Student: The target is archaeal ribonuclease P protein component 4: MPKLARKQQKNLIQNIAVQRMQRLFELAKAEFPENPERSRRYVQLIRNISMRNRISIPRDIKSRICKHCYAFLVPGSNARYRLKNGYLVISCEQCGKEMRYPYKKLK

The starting nanobody, numbered sequentially, is: QVQLQESGGGLVQPGGSLRLSCAASGTSLKYKDLGWYRQAPGKERELVASIDRSDLKVYAESVEGRFTISRDNVKNTLYLQMNSLKPEDTAMYYCRDFDDRSWGQGTQVTVSS

Predicted complex (target, then binder):
Amino acid sequence: MPKLARKQQKNLIQNIAVQRMQRLFELAKAEFPENPERSRRYVQLIRNISMRNRISIPRDIKSRICKHCYAFLVPGSNARYRLKNGYLVISCEQCGKEMRYPYKKLK
Amino acid sequence: QVQLQESGGGLVQPGGSLRLSCAASGTSLKYKDLGWYRQAPGKERELVASIDRSDLKVYAESVEGRFTISRDNVKNTLYLQMNSLKPEDTAMYYCRDFDDRSWGQGTQVTVSS
């Protein structure tokens, strides 16, 4: 059936794209202490994979990327992360803007 | 599946320190999103610190700067270092895998003169 074959191929493409984003995320973490410019480039590649394949960036990666300036965020270095009233609140020190995400892990 | 065992609680004076441990068996903590919760008598459990699979650490405002969460993937153990303890920190402390709905026995922390 054409619809089933397309659904199976879409699932495969999504899995590969997520795996690639995860690999790039590990590279961004590893490079940040000495080469923050490379970490920013890895973030750009993650965003390109997401846009090209029309697949959301996994939540654990997304919370490490400033949605305003696209810096790779490292708590205590260029970002402050805290729990407030059921939200994850992130202050990016690169651009000065704040992000708020519902923190569903509280229950 | 995952079995988590808390330890390291005790009686300590204000300003003191304790390190809580959460030993895991049955699976690796390396790929887990984990947290420390506490429950004081008559109050609801609250999340005080979390660490995700990417090593992102997040704290409640009431403990920020005093508590440190960490994970040792070799020992397969989650830790909570608690410094500058206050009487308000008195509670039963629990570690948890965020995908697990069950609670363990916890470890009691009492901060008193």

Tutor: Every structure here, and every gain, loss or tie, is computed rather than measured.

Student: The first mutant combines R53M, R96E and F98L. Binder Arg53 in CDR2 rests against target Asp60, while in CDR3 Arg96 grazes target Lys107 and Phe98 meets target Lys105. Does this damage binding?

Tutor: It does; predicted binding suffers. No reliable pose emerges, so the contacts can't explain why. The starting design remains the incumbent, our best so far.

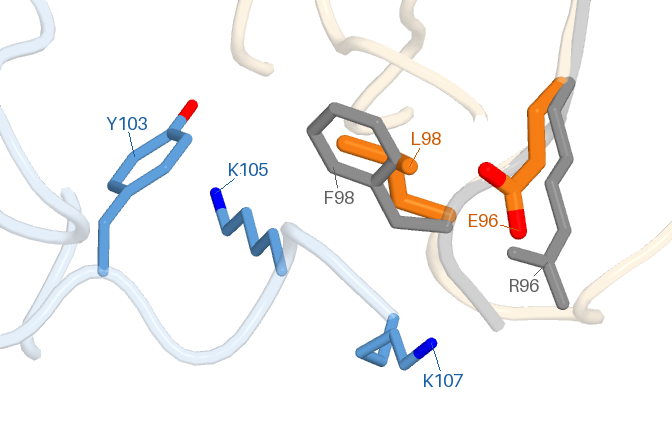
F98L and R96E overlaid on the earlier pose near target Tyr103, Lys105 and Lys107, with old side chains gray, new ones orange and target residues blue. These views use one predicted model apiece and draw its polar contacts as dashes; some don't hold up in repeat predictions, and the text doesn't count them.

Student: Ser50 in CDR2 hydrogen-bonds to target Tyr103. Would swapping the incumbent for S50G improve our hit?

Tutor: Yes, a large predicted improvement, and we keep it. Gly50 only brushes target Leu83 and Tyr103, but binder Val58 trades contact with target Arg82 for Tyr103. Removing the side chain probably lets that ring settle better against the binder.

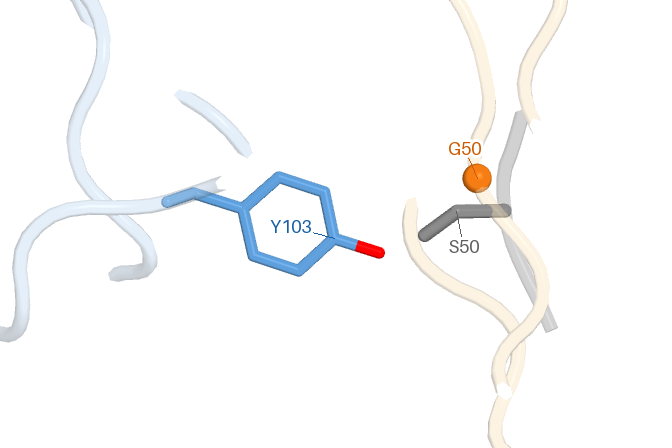
S50G beside target Tyr103.

Student: Binder Asp52 in CDR2 grazes target Asp60, and Arg101 in CDR3 grazes target Lys107. Does D52S with R101K compromise binding?

Tutor: Yes, severely, in the prediction. The complex can't be placed reliably, and such faint original contacts don't explain the loss.

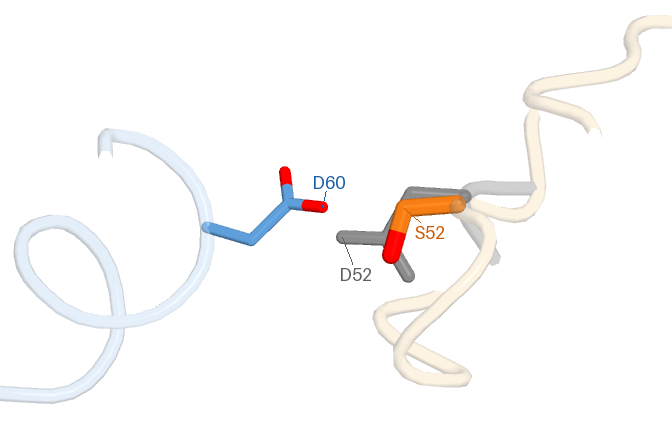
D52S beside target Asp60.

Student: Tyr31 in CDR1 has no consistent contact, and Ser54 in CDR2 just reaches target Phe25, Lys29 and Arg64. Can Y31S with S54Y be regarded as beneficial?

Tutor: Yes, it is predicted to be beneficial, and both carry forward. Ser31 makes no lasting contact, while Tyr54 lies against target Phe25, Glu26 and Asp60. Binder Arg53 gains a salt bridge to Asp60, though binder Asp33 and Asp52 also approach that like charge. The ring plausibly covers helical surface that serine couldn't, but its effect isn't isolated.

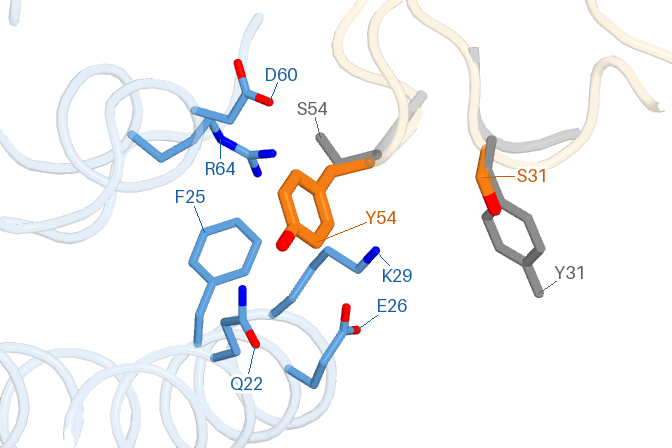
S54Y and Y31S, with target Phe25, Glu26, Lys29, Asp60 and Arg64.

Student: Binder Tyr54 holds that patch, and Leu56 in CDR2 contacts target Arg64, Pro75 and Tyr81. What does Y54F with L56K do?

Tutor: It sharply weakens predicted binding, leaving no dependable pose. The missing hydroxyl may matter, or lysine may be repelled by target Arg64.

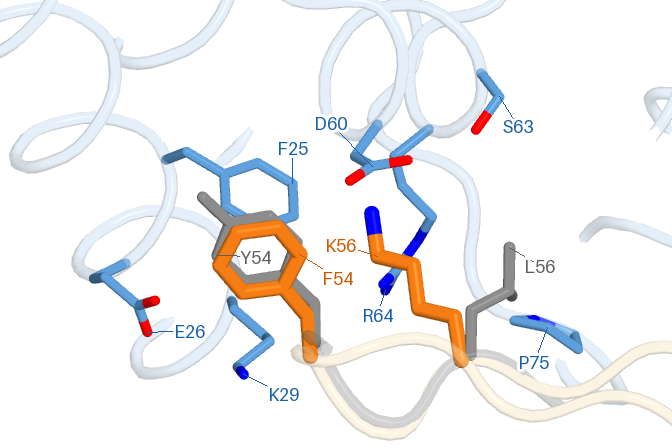
Y54F and L56K overlaid on the earlier pose, near target Phe25, Glu26, Asp60, Arg64 and Pro75.

Student: Asp33 in CDR1 salt-bridges target Lys104 but sits near target Asp60. Tyr59 in CDR2 bonds backbone to backbone with target Leu83, and binder Arg96 touches target Leu106. Assess whether D33E, Y59L and R96S damage binding.

Tutor: They do; modelled binding suffers. Yet all those contacts survive, and the framework adds hydrogen bonds, from Tyr37 to target Leu106 and from Glu61 to target Leu83. The contacts don't account for the decline.

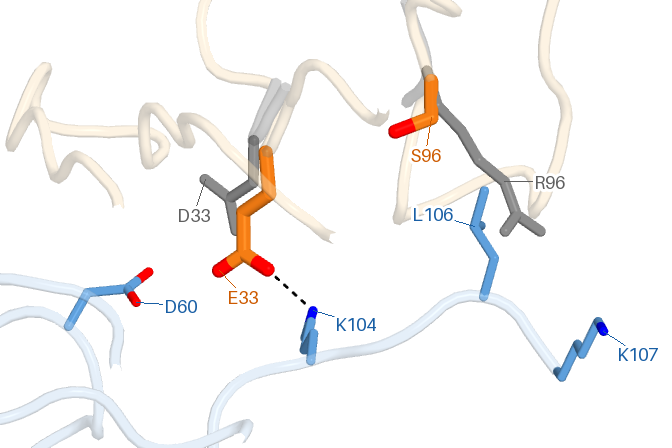
D33E and R96S, with target Asp60, Lys104, Leu106 and Lys107.

Student: Binder Tyr54 covers target Phe25, Glu26 and Asp60; Val58 in CDR2 nestles among target Tyr81, Leu83, Leu88 and Tyr103; and binder Tyr59 bonds to Leu83. Would adopting Y54W, V58M and Y59F improve our hit?

Tutor: No, a major predicted setback, with no trustworthy pose. Tryptophan or methionine may be too bulky here, though neither is tested alone.

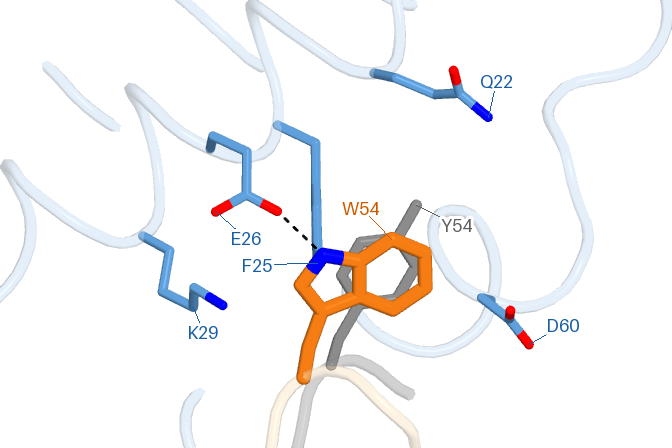
Y54W near target Phe25, Glu26, Lys29 and Asp60.

Student: Binder Tyr54 has those same partners, and binder Phe98 now leans on target Tyr103 and Lys104. Does Y54G with F98D compromise binding?

Tutor: Yes, heavily, as modelled. Gly54 merely skims target Asp60, Asp98 keeps only Lys104, and binder Arg53 loses its salt bridge. Binder Arg96 gains a hydrogen bond to the backbone of target Lys105, but that apparently can't replace two aromatic rings.

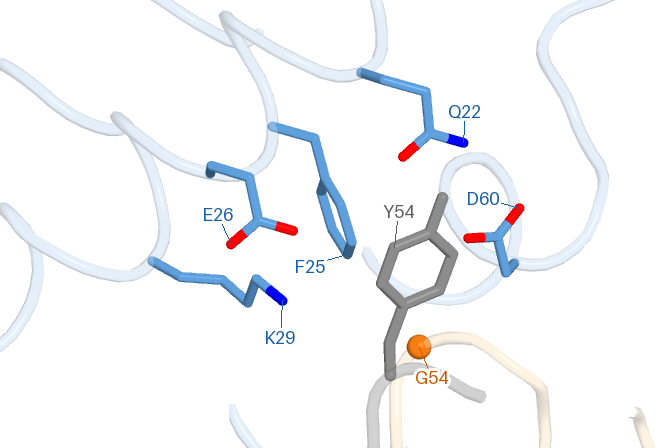
Y54G near target Phe25, Glu26, Lys29 and Asp60.

Student: Binder Gly50 lightly touches target Leu83 and Tyr103. Can the reversion G50S be regarded as beneficial?

Tutor: No, it is predicted to be detrimental. Serine regains its hydrogen bond to Tyr103, but binder Val58 loses that ring and binder Asp33 loses its salt bridge to target Lys104. This again suggests that room at position 50 is worth more than the bond.

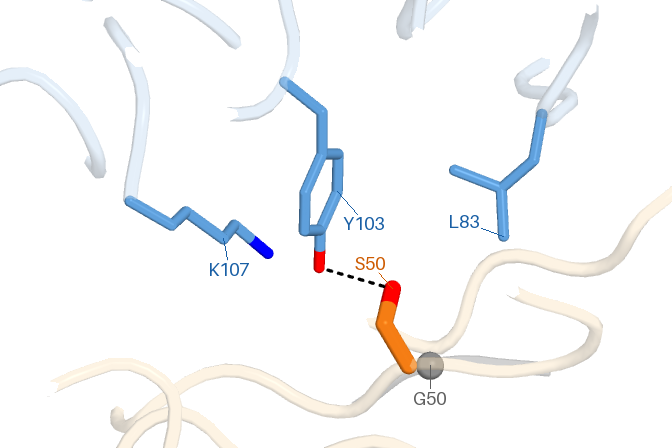
G50S with target Leu83, Tyr103 and Lys107.

Student: Binder Asp33 pairs with target Lys104 near Asp60, binder Val58 contacts target Tyr81, Leu83, Leu88 and Tyr103, and Asp99 in CDR3 has no regular partner. What do D33L, V58A and D99N do?

Tutor: They greatly strengthen predicted binding, giving a new incumbent. Leu33 lies against target Tyr103, Lys104, Leu106 and Lys107. Ala58 keeps Tyr81 and Leu83, and Asn99 grazes Lys107. The backbones of binder Leu34 and Ile51 now hydrogen-bond to Tyr103. Leucine likely suits this stretch, since lysines have long nonpolar stems, and it removes a negative charge near Asp60. Still, the three substitutions share the credit.

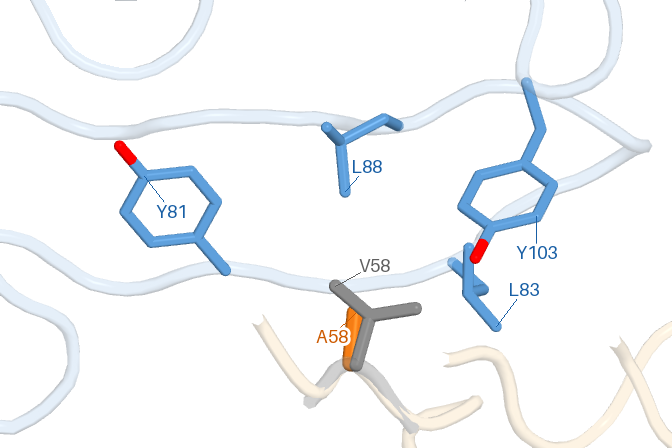
V58A with target Tyr81, Leu83, Leu88 and Tyr103.

Student: Binder Gly50 brushes target Leu83 and Tyr103. Binder Tyr54 now covers target Phe25, Glu26, Asp60 and Ile61, with a backbone hydrogen bond involving Lys29, and binder Leu56 meets target Arg64 and Tyr81. Do G50S, Y54N and L56G damage binding?

Tutor: They do; computed binding suffers badly, and the pose is uncertain. Serine at 50 is already unfavorable alone, and shrinking the other two probably sacrifices packing.

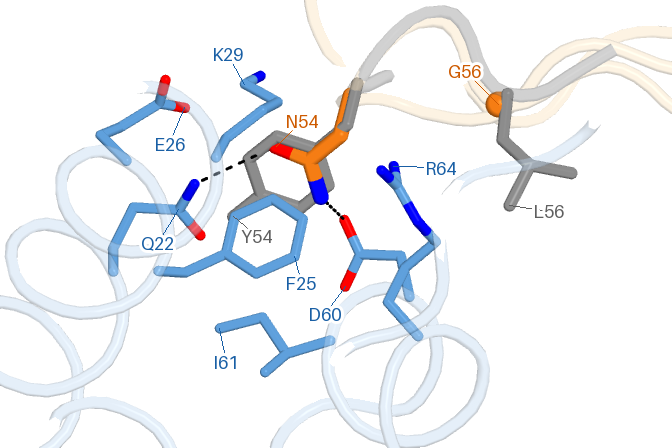
Y54N and L56G, with target Phe25, Glu26, Asp60, Ile61 and Arg64.

Student: Binder Arg53 salt-bridges target Asp60. Would R53Q improve on the incumbent?

Tutor: No, a predicted setback. Gln53 still touches Asp60 and hydrogen-bonds to the backbone of target Leu106, but a neutral amide apparently can't replace the charge pair.

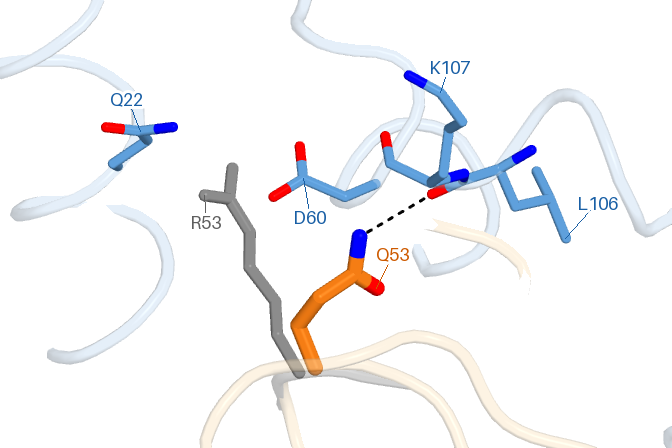
R53Q with target Gln22, Asp60, Leu106 and Lys107.

Student: In CDR1, Leu33 contacts target Tyr103, Lys104, Leu106 and Lys107, and Leu34's backbone bonds to Tyr103. Binder Tyr54 sits on the patch around target Phe25. Do L33I, L34V and Y54K compromise binding?

Tutor: Yes, the predicted loss is large, and no convincing pose remains. Branching nearer the backbone might distort CDR1, or lysine might poorly replace the ring; we can't tell which.

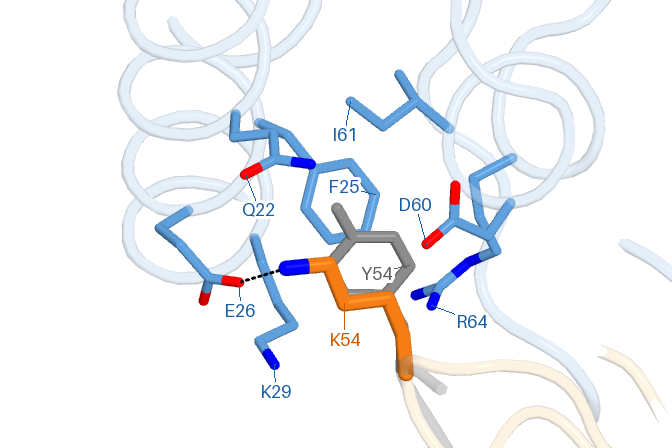
Y54K near target Phe25, Glu26, Lys29, Asp60 and Ile61.

Student: Binder Tyr59 has its backbone bond to target Leu83, and binder Phe98 contacts target Tyr103, Lys104 and Lys107. Can Y59P with F98N be regarded as beneficial?

Tutor: No, the predictions find it detrimental. Pro59 keeps the backbone bond, but Asn98 meets only target Leu106, and binder Leu34 and Ile51 lose their bonds to Tyr103. Phenylalanine may help hold that tyrosine in place, although proline could also contribute.

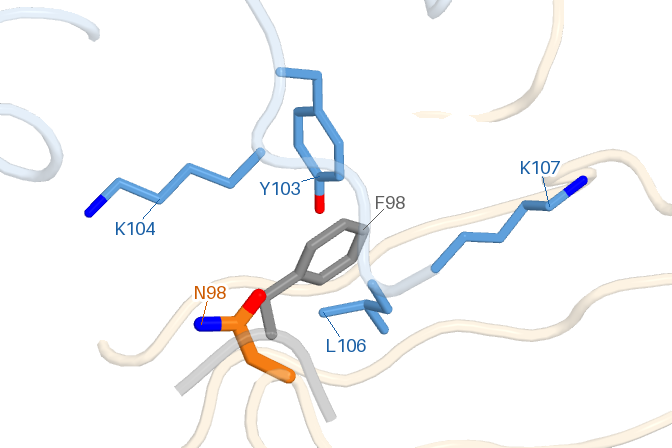
F98N with target Tyr103, Lys104, Leu106 and Lys107.

Student: Binder Leu56 rests on target Arg64 and Tyr81, and binder Arg101 is near the like-charged target Lys107. What does L56S with R101G do?

Tutor: Nothing notable; predicted binding holds steady, and the incumbent stays. Ser56 skims target Arg64, Pro75 and Tyr81, Gly101 has no stable contact, and binder Leu34 loses its bond to Tyr103. Perhaps relieved repulsion offsets lost packing, or neither position matters much.

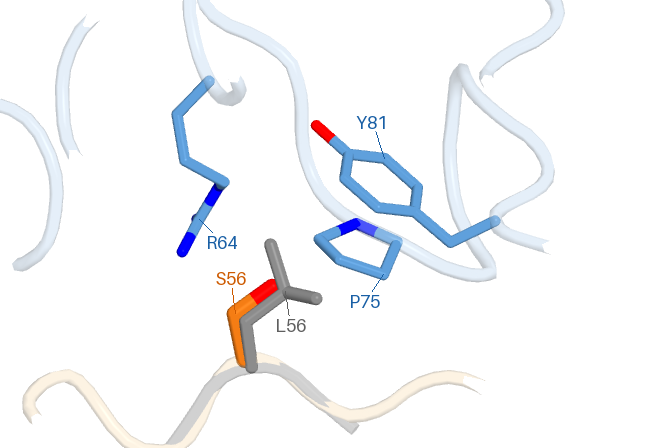
L56S with target Arg64, Pro75 and Tyr81.

Student: Binder Leu33 touches target Tyr103, Lys104, Leu106 and Lys107. Assess whether L33F damages binding.

Tutor: It does; predicted binding falls steeply. Phe33 keeps only Tyr103 and Leu106. Binder Leu34 loses its bond to Tyr103, binder Phe98 loses Lys104, and binder Tyr54 loses target Glu26. The rigid ring seems to fit poorly and disturb other contacts.

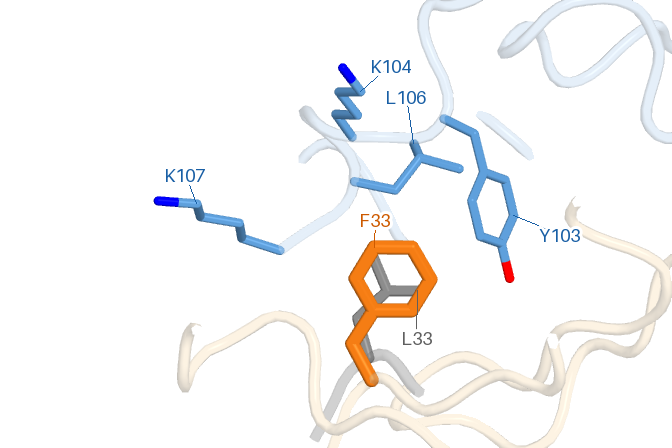
L33F with target Tyr103, Lys104, Leu106 and Lys107.

Student: Starting again from Leu33 and its four partners, would L33P improve our hit?

Tutor: No, a large predicted setback. Pro33 makes no sustained contact, and both backbone bonds to target Tyr103 disappear. Proline probably lacks the reach and may reshape the backbone, so hydrophobicity alone seems insufficient.

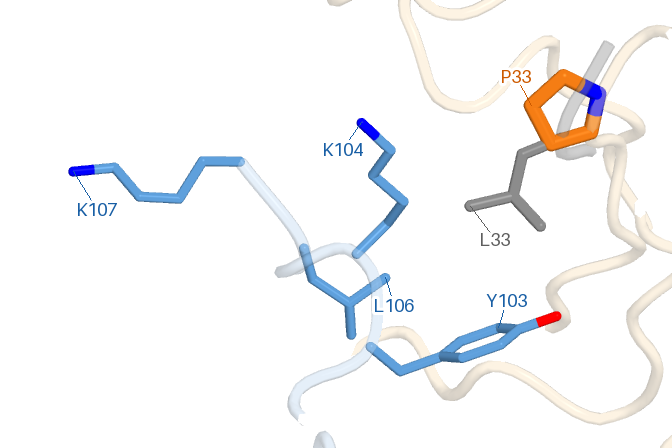
L33P with target Tyr103, Lys104, Leu106 and Lys107.

Student: Which design comes out best overall?

Tutor: The one carrying Y31S, D33L, S50G, S54Y, V58A and D99N. It has a confidently modelled interface and is predicted to bind far better than the start: QVQLQESGGGLVQPGGSLRLSCAASGTSLKSKLLGWYRQAPGKERELVAGIDRYDLKAYAESVEGRFTISRDNVKNTLYLQMNSLKPEDTAMYYCRDFNDRSWGQGTQVTVSS

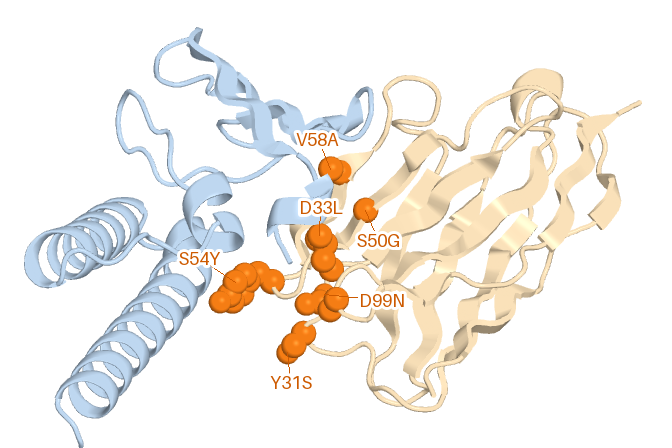
The final complex, with the target pale blue, the binder pale orange and side chains that differ from the start as orange spheres.

Student: What does this target want from a binder?

Tutor: The predictions favor a close fit around target Tyr103 and the residues following it. On the binder, that means leucine at 33, glycine at 50, backbone hydrogen bonds from 34 and 51, and probably phenylalanine at 98.

At the target's helices, they favor binder Arg53 opposite Asp60 and Tyr54 across Phe25, Glu26 and Ile61. Every replacement of that tyrosine fares much worse, though always alongside other substitutions.

Along the target's strands, the best design sets a small Ala58 against Tyr81 and Leu83, bonds the backbone of binder position 59 to Leu83, and pairs framework Glu64 with target Arg80. Binder positions 56 and 101 look more forgiving, at least as serine and glycine together.

The predictions argue against phenylalanine or proline at 33, neutral glutamine at 53, and serine at 50, even with the hydrogen bond it offers.